# Nanobody substitutions against a Terriglobales antibiotic biosynthesis monooxygenase

The target was an antibiotic biosynthesis monooxygenase from Terriglobales.

Target sequence: MDHAVVLDVHMEAVPGRELELEKALLALVAPTREEPGCLTYLLHRNQEHSGRFLFYEKFRDQAALEAHLATSHFQKFAALRAAGNDPVAVVTVTKWNVVE

Starting nanobody, numbered sequentially: QVQLQESGGGLVQAGGSLRLSCAASGSISNIIILTWYRQAPGKQREWVATMFGGGKTEYASSVEGRFTLSRDNAKNTVYLQMNSLKPEDTAVYYCNLQEYYGLYWGQGTQVTVSS

Predicted complex (target, then binder):
Amino acid sequence: MDHAVVLDVHMEAVPGRELELEKALLALVAPTREEPGCLTYLLHRNQEHSGRFLFYEKFRDQAALEAHLATSHFQKFAALRAAGNDPVAVVTVTKWNVVE
Amino acid sequence: QVQLQESGGGLVQAGGSLRLSCAASGSISNIIILTWYRQAPGKQREWVATMFGGGKTEYASSVEGRFTLSRDNAKNTVYLQMNSLKPEDTAVYYCNLQEYYGLYWGQGTQVTVSS
Repeated sequence: MDHAVVLDVHMEAVPGRELELEKALLALVAPTREEPGCLTYLLHRNQEHSGRFLFYEKFRDQAALEAHLATSHFQKFAALRAAGNDPVAVVTVTKWNVVE
Repeated sequence: QVQLQESGGGLVQAGGSLRLSCAASGSISNIIILTWYRQAPGKQREWVATMFGGGKTEYASSVEGRFTLSRDNAKNTVYLQMNSLKPEDTAVYYCNLQEYYGLYWGQGTQVTVSS
């Protein structure tokens, strides 16, 4: 059966840091899509709130998601957030099962 | 919501050992990256060591060979074994847990190494 990990990730920038966050998120896109276990990785900006973003993500399985978190490109994003001045104000992660 | 609690800090003589614990409470997925940072007075926070979800570990060059990460999945706890401690290891040690894109910090535990 399908072991895929399907996520949506809603992020909201700290006010005034919307472009900084968008740049950081965009830097994840191409390298993540090159990961063997990444099936889908789509970045969206909200039409009415320029500081709100959505990733739709699909990884082959749990191990693929863990490999993604260990990549240099993801760790660079994590380090940006860990430096004591995180540009992300809100993050919500939702997991999905495929129905059809 | 995840809450992190560091423990195991204290005062120790140079050459001694301490084991720090970072225990997570609340619901945690199996996808956990845990990083130890430290901050000495008047200095920027510096990376110490990282444990990735698959068990791979990485260490800052200043601590490699002396510090060892380990993990107890049943207790949702990561340990930092610190051997051969030096006065320059004196700092507040923080654990940082990454679950997916969620980022959680503990309050820190003080480690003081006397010469």

All structures and binding outcomes here are computational predictions, with no experiment behind them.

## Trial 1: I31T and L103I

The nanobody received I31T in CDR1 and L103I in CDR3. The starting design served as the incumbent, or best design so far, and had no reliable pose from which to read contacts. Predicted affinity stayed about the same, and the binding mode remained unresolved.

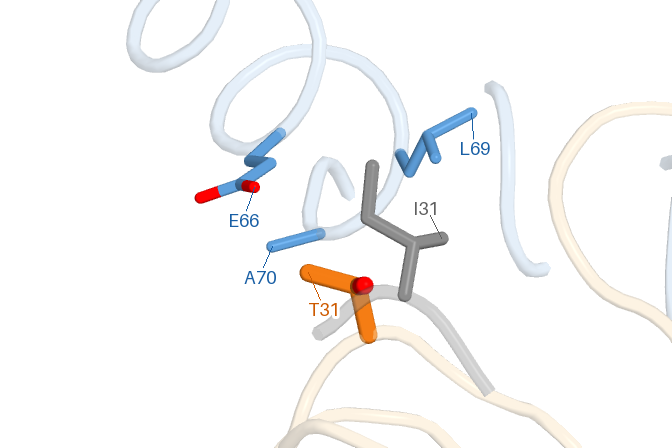
I31T near target E66, L69 and A70, with the old binder overlaid on the new pose (old side chain gray, new orange, target residues blue). Here and below, any dashes link polar atoms that lie close in one sampled model; the text follows the consensus of the predictions, so the two can differ.

## Trial 2: F52Y

This substitution added a hydroxyl to CDR2's F52, whose partners were unknown. There was little change in predicted affinity, and still no dependable pose.

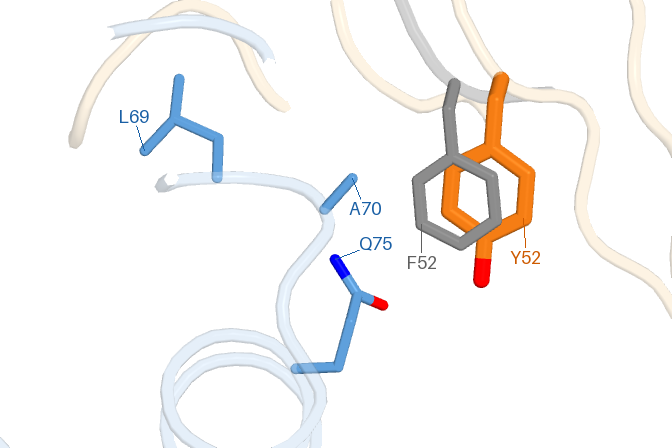
F52Y with target L69, A70 and Q75.

## Trial 3: F52W

The same phenylalanine became the larger tryptophan. Predicted affinity held level. Extra aromatic surface here did not settle the nanobody on the target.

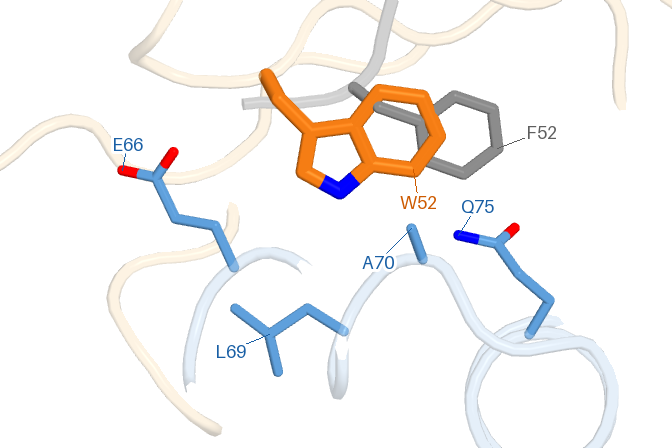
F52W with target E66, L69, A70 and Q75.

## Trial 4: G53L and G102Y

Glycines in CDR2 and CDR3, neither with known contacts, gained side chains. Predicted affinity increased, and this design became the incumbent.

A credible pose emerged. L53 rested against target E66 on a helix, while Y102 lay along target strand residues V91, T92 and V93 and hydrogen-bonded to the V93 backbone. Added packing surface and stiffer loops may both have helped, though neither substitution was tested alone.

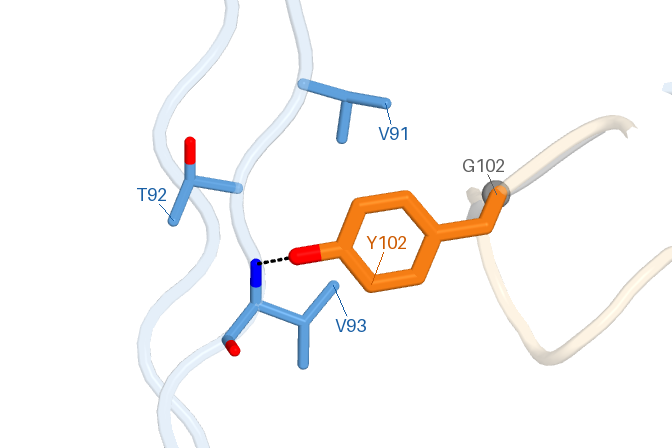
G102Y with target V91, T92 and V93.

## Trial 5: I33D and F52A

In the incumbent, CDR1's I33 touched target L69, and F52 touched target A70 and Q75. The pair of substitutions decreased predicted affinity and left the pose uncertain. A charge beside leucine, the loss of an aromatic ring, or both could have been responsible.

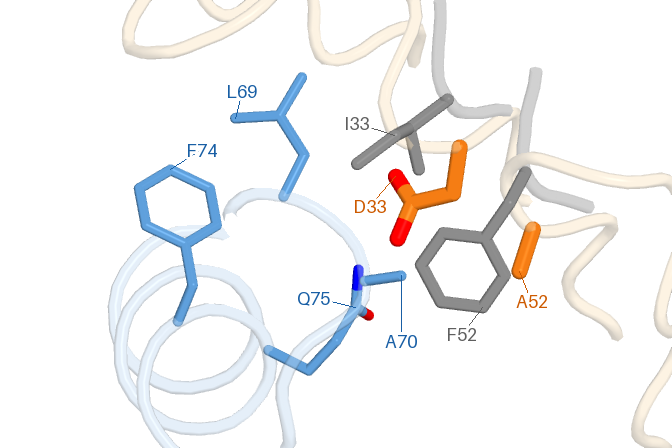
I33D and F52A with target L69, A70, F74 and Q75.

## Trial 6: I33E and Y100F

I33, beside target L69, became glutamate. CDR3's Y100, which nestled against target L7, L65, L69 and V93, lost its hydroxyl. Predicted affinity decreased, and no reliable pose remained. The parallel with trial 5 suggested that position 33 disfavored acids, but the hydroxyl may also have mattered.

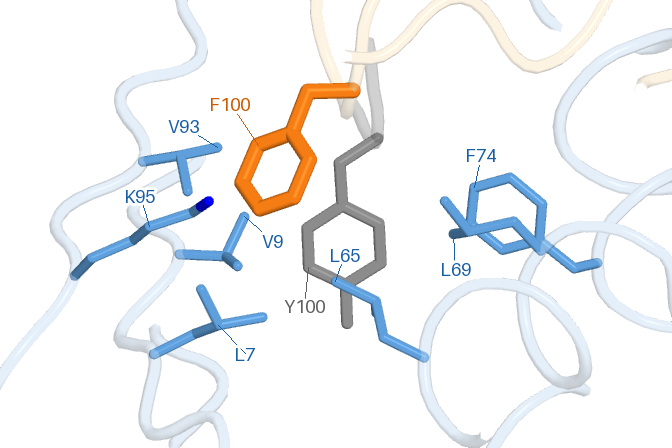
Y100F with target L7, V9, L65, L69, F74, V93 and K95.

## Trial 7: I33M

Flexible methionine replaced the isoleucine touching target L69. Predicted affinity was essentially unchanged, so the incumbent stayed. M33 met target A78 instead, and the binder's Y100 lost contact with target V93. One nonpolar contact apparently served about as well as another.

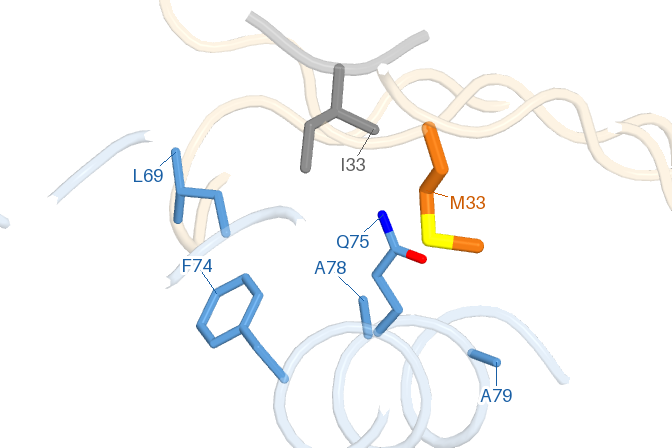
I33M with target L69, F74, Q75, A78 and A79.

## Trial 8: F52Y and L103I

F52 had leaned on target A70 and Q75, and L103 on target R81. These conservative substitutions made little difference to predicted affinity. Y52 retained Q75, and I103 retained R81. The binder's Q98 gained a hydrogen bond to the target's A78 backbone while its Y101 lost one to target E57, perhaps an even trade.

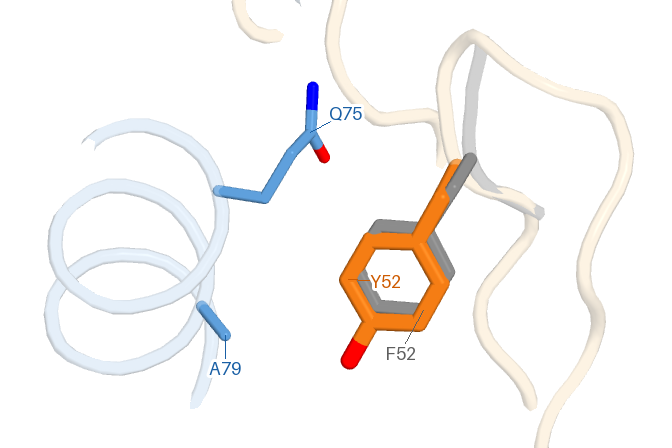
F52Y near target Q75 and A79, with the old binder overlaid on the new pose.

## Trial 9: L53T and L103P

The leucines contacting target E66 and R81 became threonine and proline, respectively. A decrease in predicted affinity followed. T53 only grazed E66, P103 still met R81, and the pose shifted, bringing the binder's I31 against target Q62. Proline may have distorted CDR3, though the shorter side chain at 53 could have contributed.

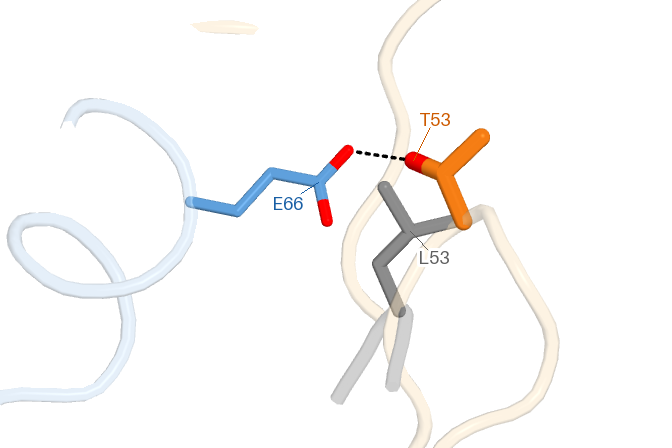
L53T with target E66.

## Trial 10: Y101I

CDR3's Y101 sat among target V9, M11, F74, F77 and V93. It hydrogen-bonded to target Y41 and E57 and, through its backbone, to R81. With isoleucine there, predicted affinity decreased and the pose became unreliable. Hydrophobicity alone was evidently insufficient: the pocket probably favored a long, flat ring with a polar tip.

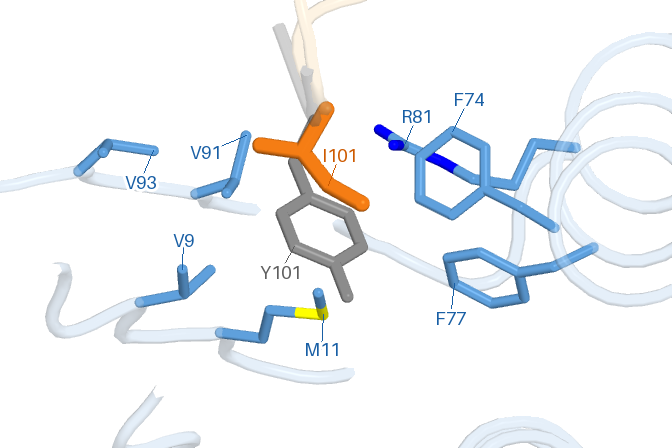
Y101I with target V9, M11, F74, F77, R81, V91 and V93.

## Trial 11: I33V and F52Y

I33, against target L69, was shortened, and F52, against target A70 and Q75, gained a hydroxyl. Predicted affinity remained comparable to the incumbent's. V33 merely brushed target Q75, while Y52 packed against it. Position 33's contact with L69 therefore seemed dispensable.

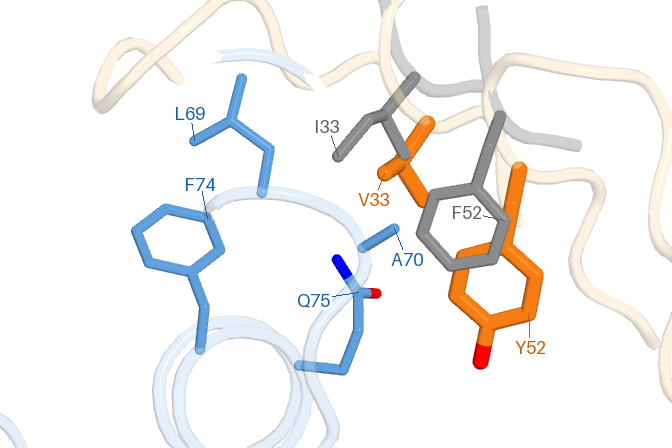
F52Y and I33V with target L69, A70, F74 and Q75.

## Trial 12: L53P and Y100M

L53 had contacted target E66, and Y100 had contacted target L7, L65, L69 and V93. Substituting both left predicted affinity roughly where it was.

P53 had no consistent partner, and M100 only skimmed target L65, L69, F74 and V93. The binder's I31 gained packing against target E66 and L69, which may have compensated. Neither L53 nor Y100 was strictly required in this setting.

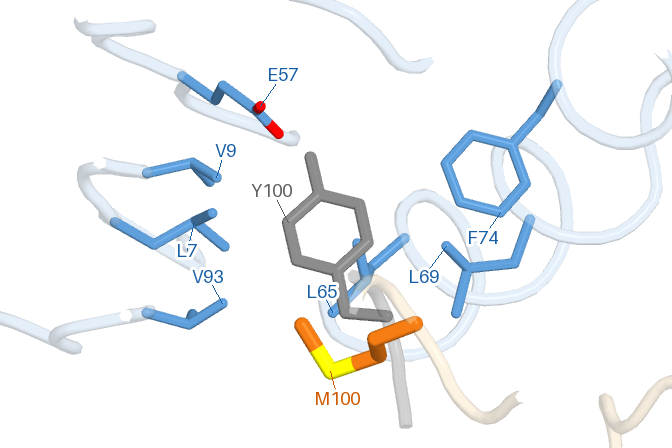
Y100M with target L7, V9, E57, L65, L69, F74 and V93.

## Trial 13: E58P and Y100K

CDR2's E58 had no regular target partner, whereas Y100 occupied the nonpolar patch of target L7, L65, L69 and V93. Predicted affinity decreased sharply, and the pose could no longer be trusted. Burying lysine's charge was a likely cost, but proline might also have disturbed the nanobody's backbone.

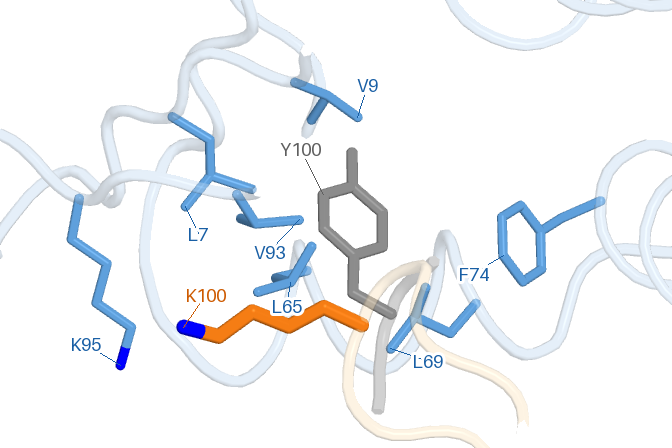
Y100K with target L7, V9, L65, L69, F74, V93 and K95.

## Trial 14: I32V

This substitution trimmed one carbon from CDR1's I32, which touched target L69. Predicted affinity increased substantially, making this the new incumbent.

V32 packed against target L69 and F74, and its backbone hydrogen-bonded to target Q75. The binder's N30 gained a hydrogen bond to target Q62, its Q98 gained one to the target's A78 backbone, and its L53 reached target L69. Y101 gave up its bond to target E57. The smaller, still nonpolar side chain probably let the loops seat more closely against the helices.

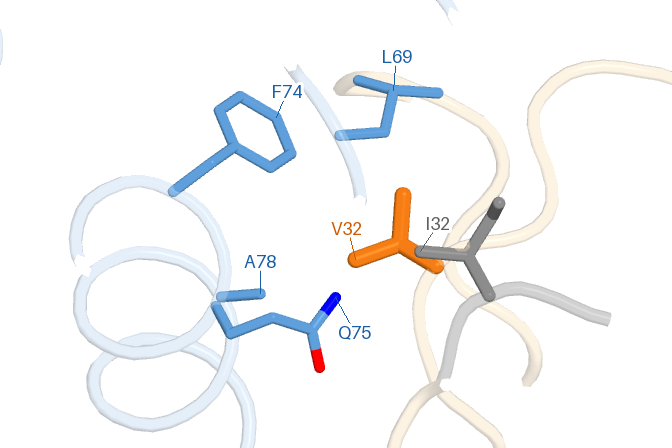
I32V near target L69, F74, Q75 and A78, with the old binder overlaid on the new pose.

## Trial 15: I33Y and Y102H

I33 now rested on target A78, while Y102 covered target V91, T92 and V93 and bonded to the V93 backbone. The result was a large decrease in predicted affinity.

Y33 touched target A78 and A82, but H102 kept only packing against V93. Backbone hydrogen bonds from the binder's V32 and L53 to target Q75 disappeared, as did Q98's bond to target A78. Bulk at 33 may have pushed the loops away, while histidine covered less of the strand.

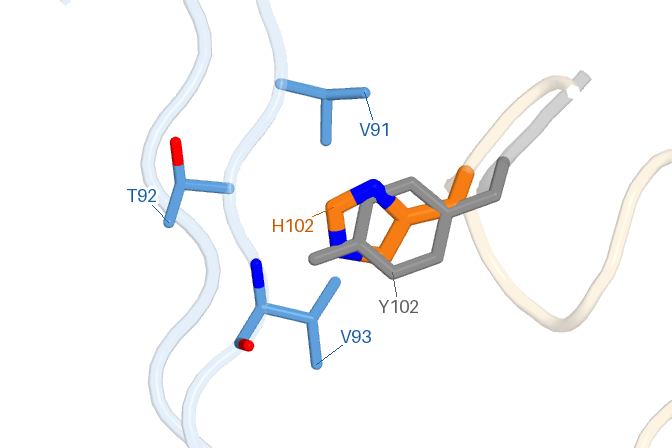
Y102H with target V91, T92 and V93.

## Trial 16: Q98F

CDR3's Q98 packed against target A78 and hydrogen-bonded to its backbone. Phenylalanine decreased predicted affinity markedly.

F98 touched target F74, F77, A78 and R81, and the binder's Y37 and F52 gained packing against target A82 and Q75, respectively. However, the ring could not replace glutamine's hydrogen bond. The binder also lost N30's bond to target Q62, L53's bond to Q75 and Y101's contact with V91. The added bulk seemed to come at the expense of fit elsewhere.

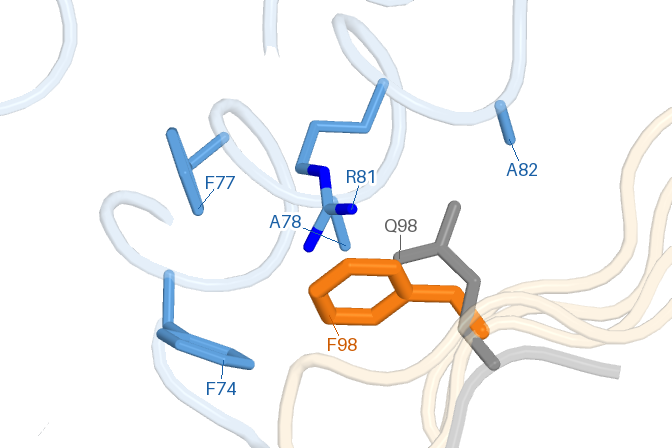
Q98F with target F74, F77, A78, R81 and A82.

## Trial 17: I33L and G54A

I33 lay against target A78, and CDR2's G54 had no persistent contact. With both substitutions, predicted affinity increased, and this design took over as the incumbent. L33 still touched A78, and A54 still lacked a partner, so the contacts did not explain the gain. A subtler fit or a stiffer CDR2 was possible.

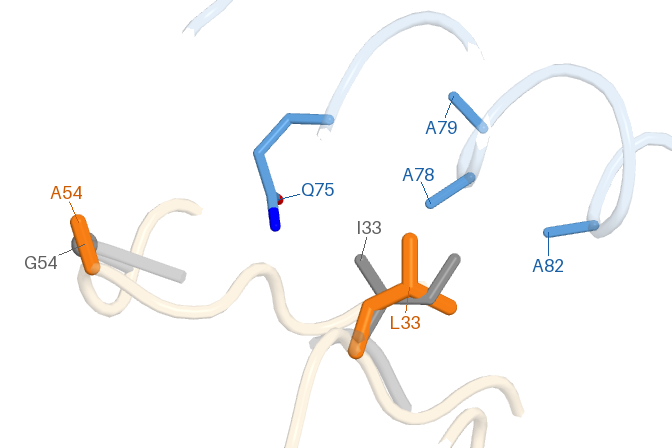
I33L and G54A with target Q75, A78, A79 and A82.

## Trial 18: V32S

Serine replaced the valine that packed against target L69 and F74 and made a backbone hydrogen bond to Q75. Predicted affinity decreased steeply. S32 kept the bond but lost the packing. Together with trial 14, this suggested a snug nonpolar site, with isoleucine too large and serine too small or too polar.

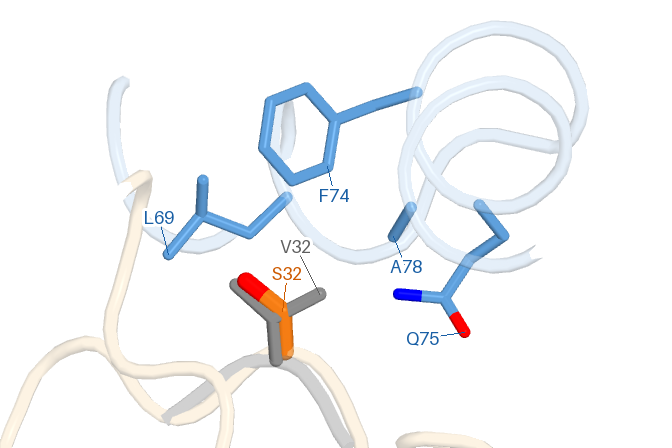
V32S with target L69, F74, Q75 and A78.

## Trial 19: N30I and Y100L

CDR1's N30 hydrogen-bonded to target Q62 and touched L69. Y100 by now contacted target L7, V9, L65, L69, F74 and V93 and bonded to E57. Replacing both brought a large decrease in predicted affinity.

I30 touched target E66 and L69, while L100 retained only L65, L69 and V93. The binder's Y101 picked up the bond to target E57 but lost contact with V91. Weaker packing at 100 and the missing Q62 bond were both plausible causes.

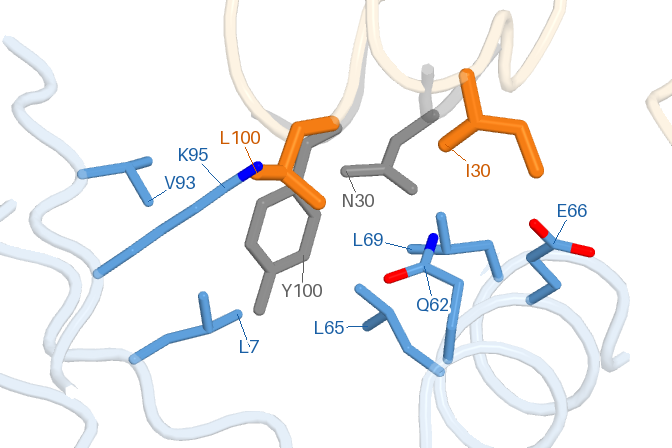
Y100L and N30I with target L7, Q62, L65, E66, L69, V93 and K95.

## The final design and what the target favored

The best design came from trial 17 and carried I32V, I33L, G53L, G54A and G102Y. It had a confidently modelled interface and far higher predicted affinity than the start.

Final sequence: QVQLQESGGGLVQAGGSLRLSCAASGSISNIVLLTWYRQAPGKQREWVATMFLAGKTEYASSVEGRFTLSRDNAKNTVYLQMNSLKPEDTAVYYCNLQEYYYLYWGQGTQVTVSS

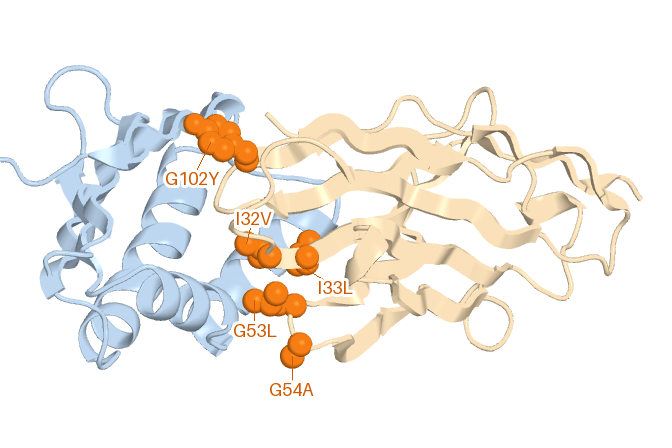
The final complex, with the target pale blue, the binder pale orange and side chains that differ from the start as orange spheres.

The predictions favored CDR3 tyrosines on the nonpolar surface between the target's strands and helices. The binder's Y101 filled the pocket formed by target V9, M11, F74, F77, V91 and V93. Y100 covered the adjoining patch around target L7, L65 and L69 and bonded to E57, although methionine was tolerated in one pairing. Y102 followed target V91 to V93 and bonded to the strand's backbone.

Along the helices, the predictions favored close fit: valine at binder position 32 against target L69 and F74, and a medium-sized nonpolar residue at 33 against A78. The binder's Q98, N30 and framework Y37 supplied hydrogen bonds to the target's A78 backbone, Q62 and A82 backbone, respectively. Binder positions 52 and 103 accepted conservative substitutions, and leucine at 53, against target L69 and A70, appeared less critical.

Tested singly, serine at 32, phenylalanine at 98 and isoleucine at 101 each decreased predicted affinity. Acids or tyrosine at 33, lysine or leucine at 100, histidine at 102 and prolines at 58 or 103 also appeared only in poorer designs, but always alongside another substitution, so the case for avoiding them was less certain.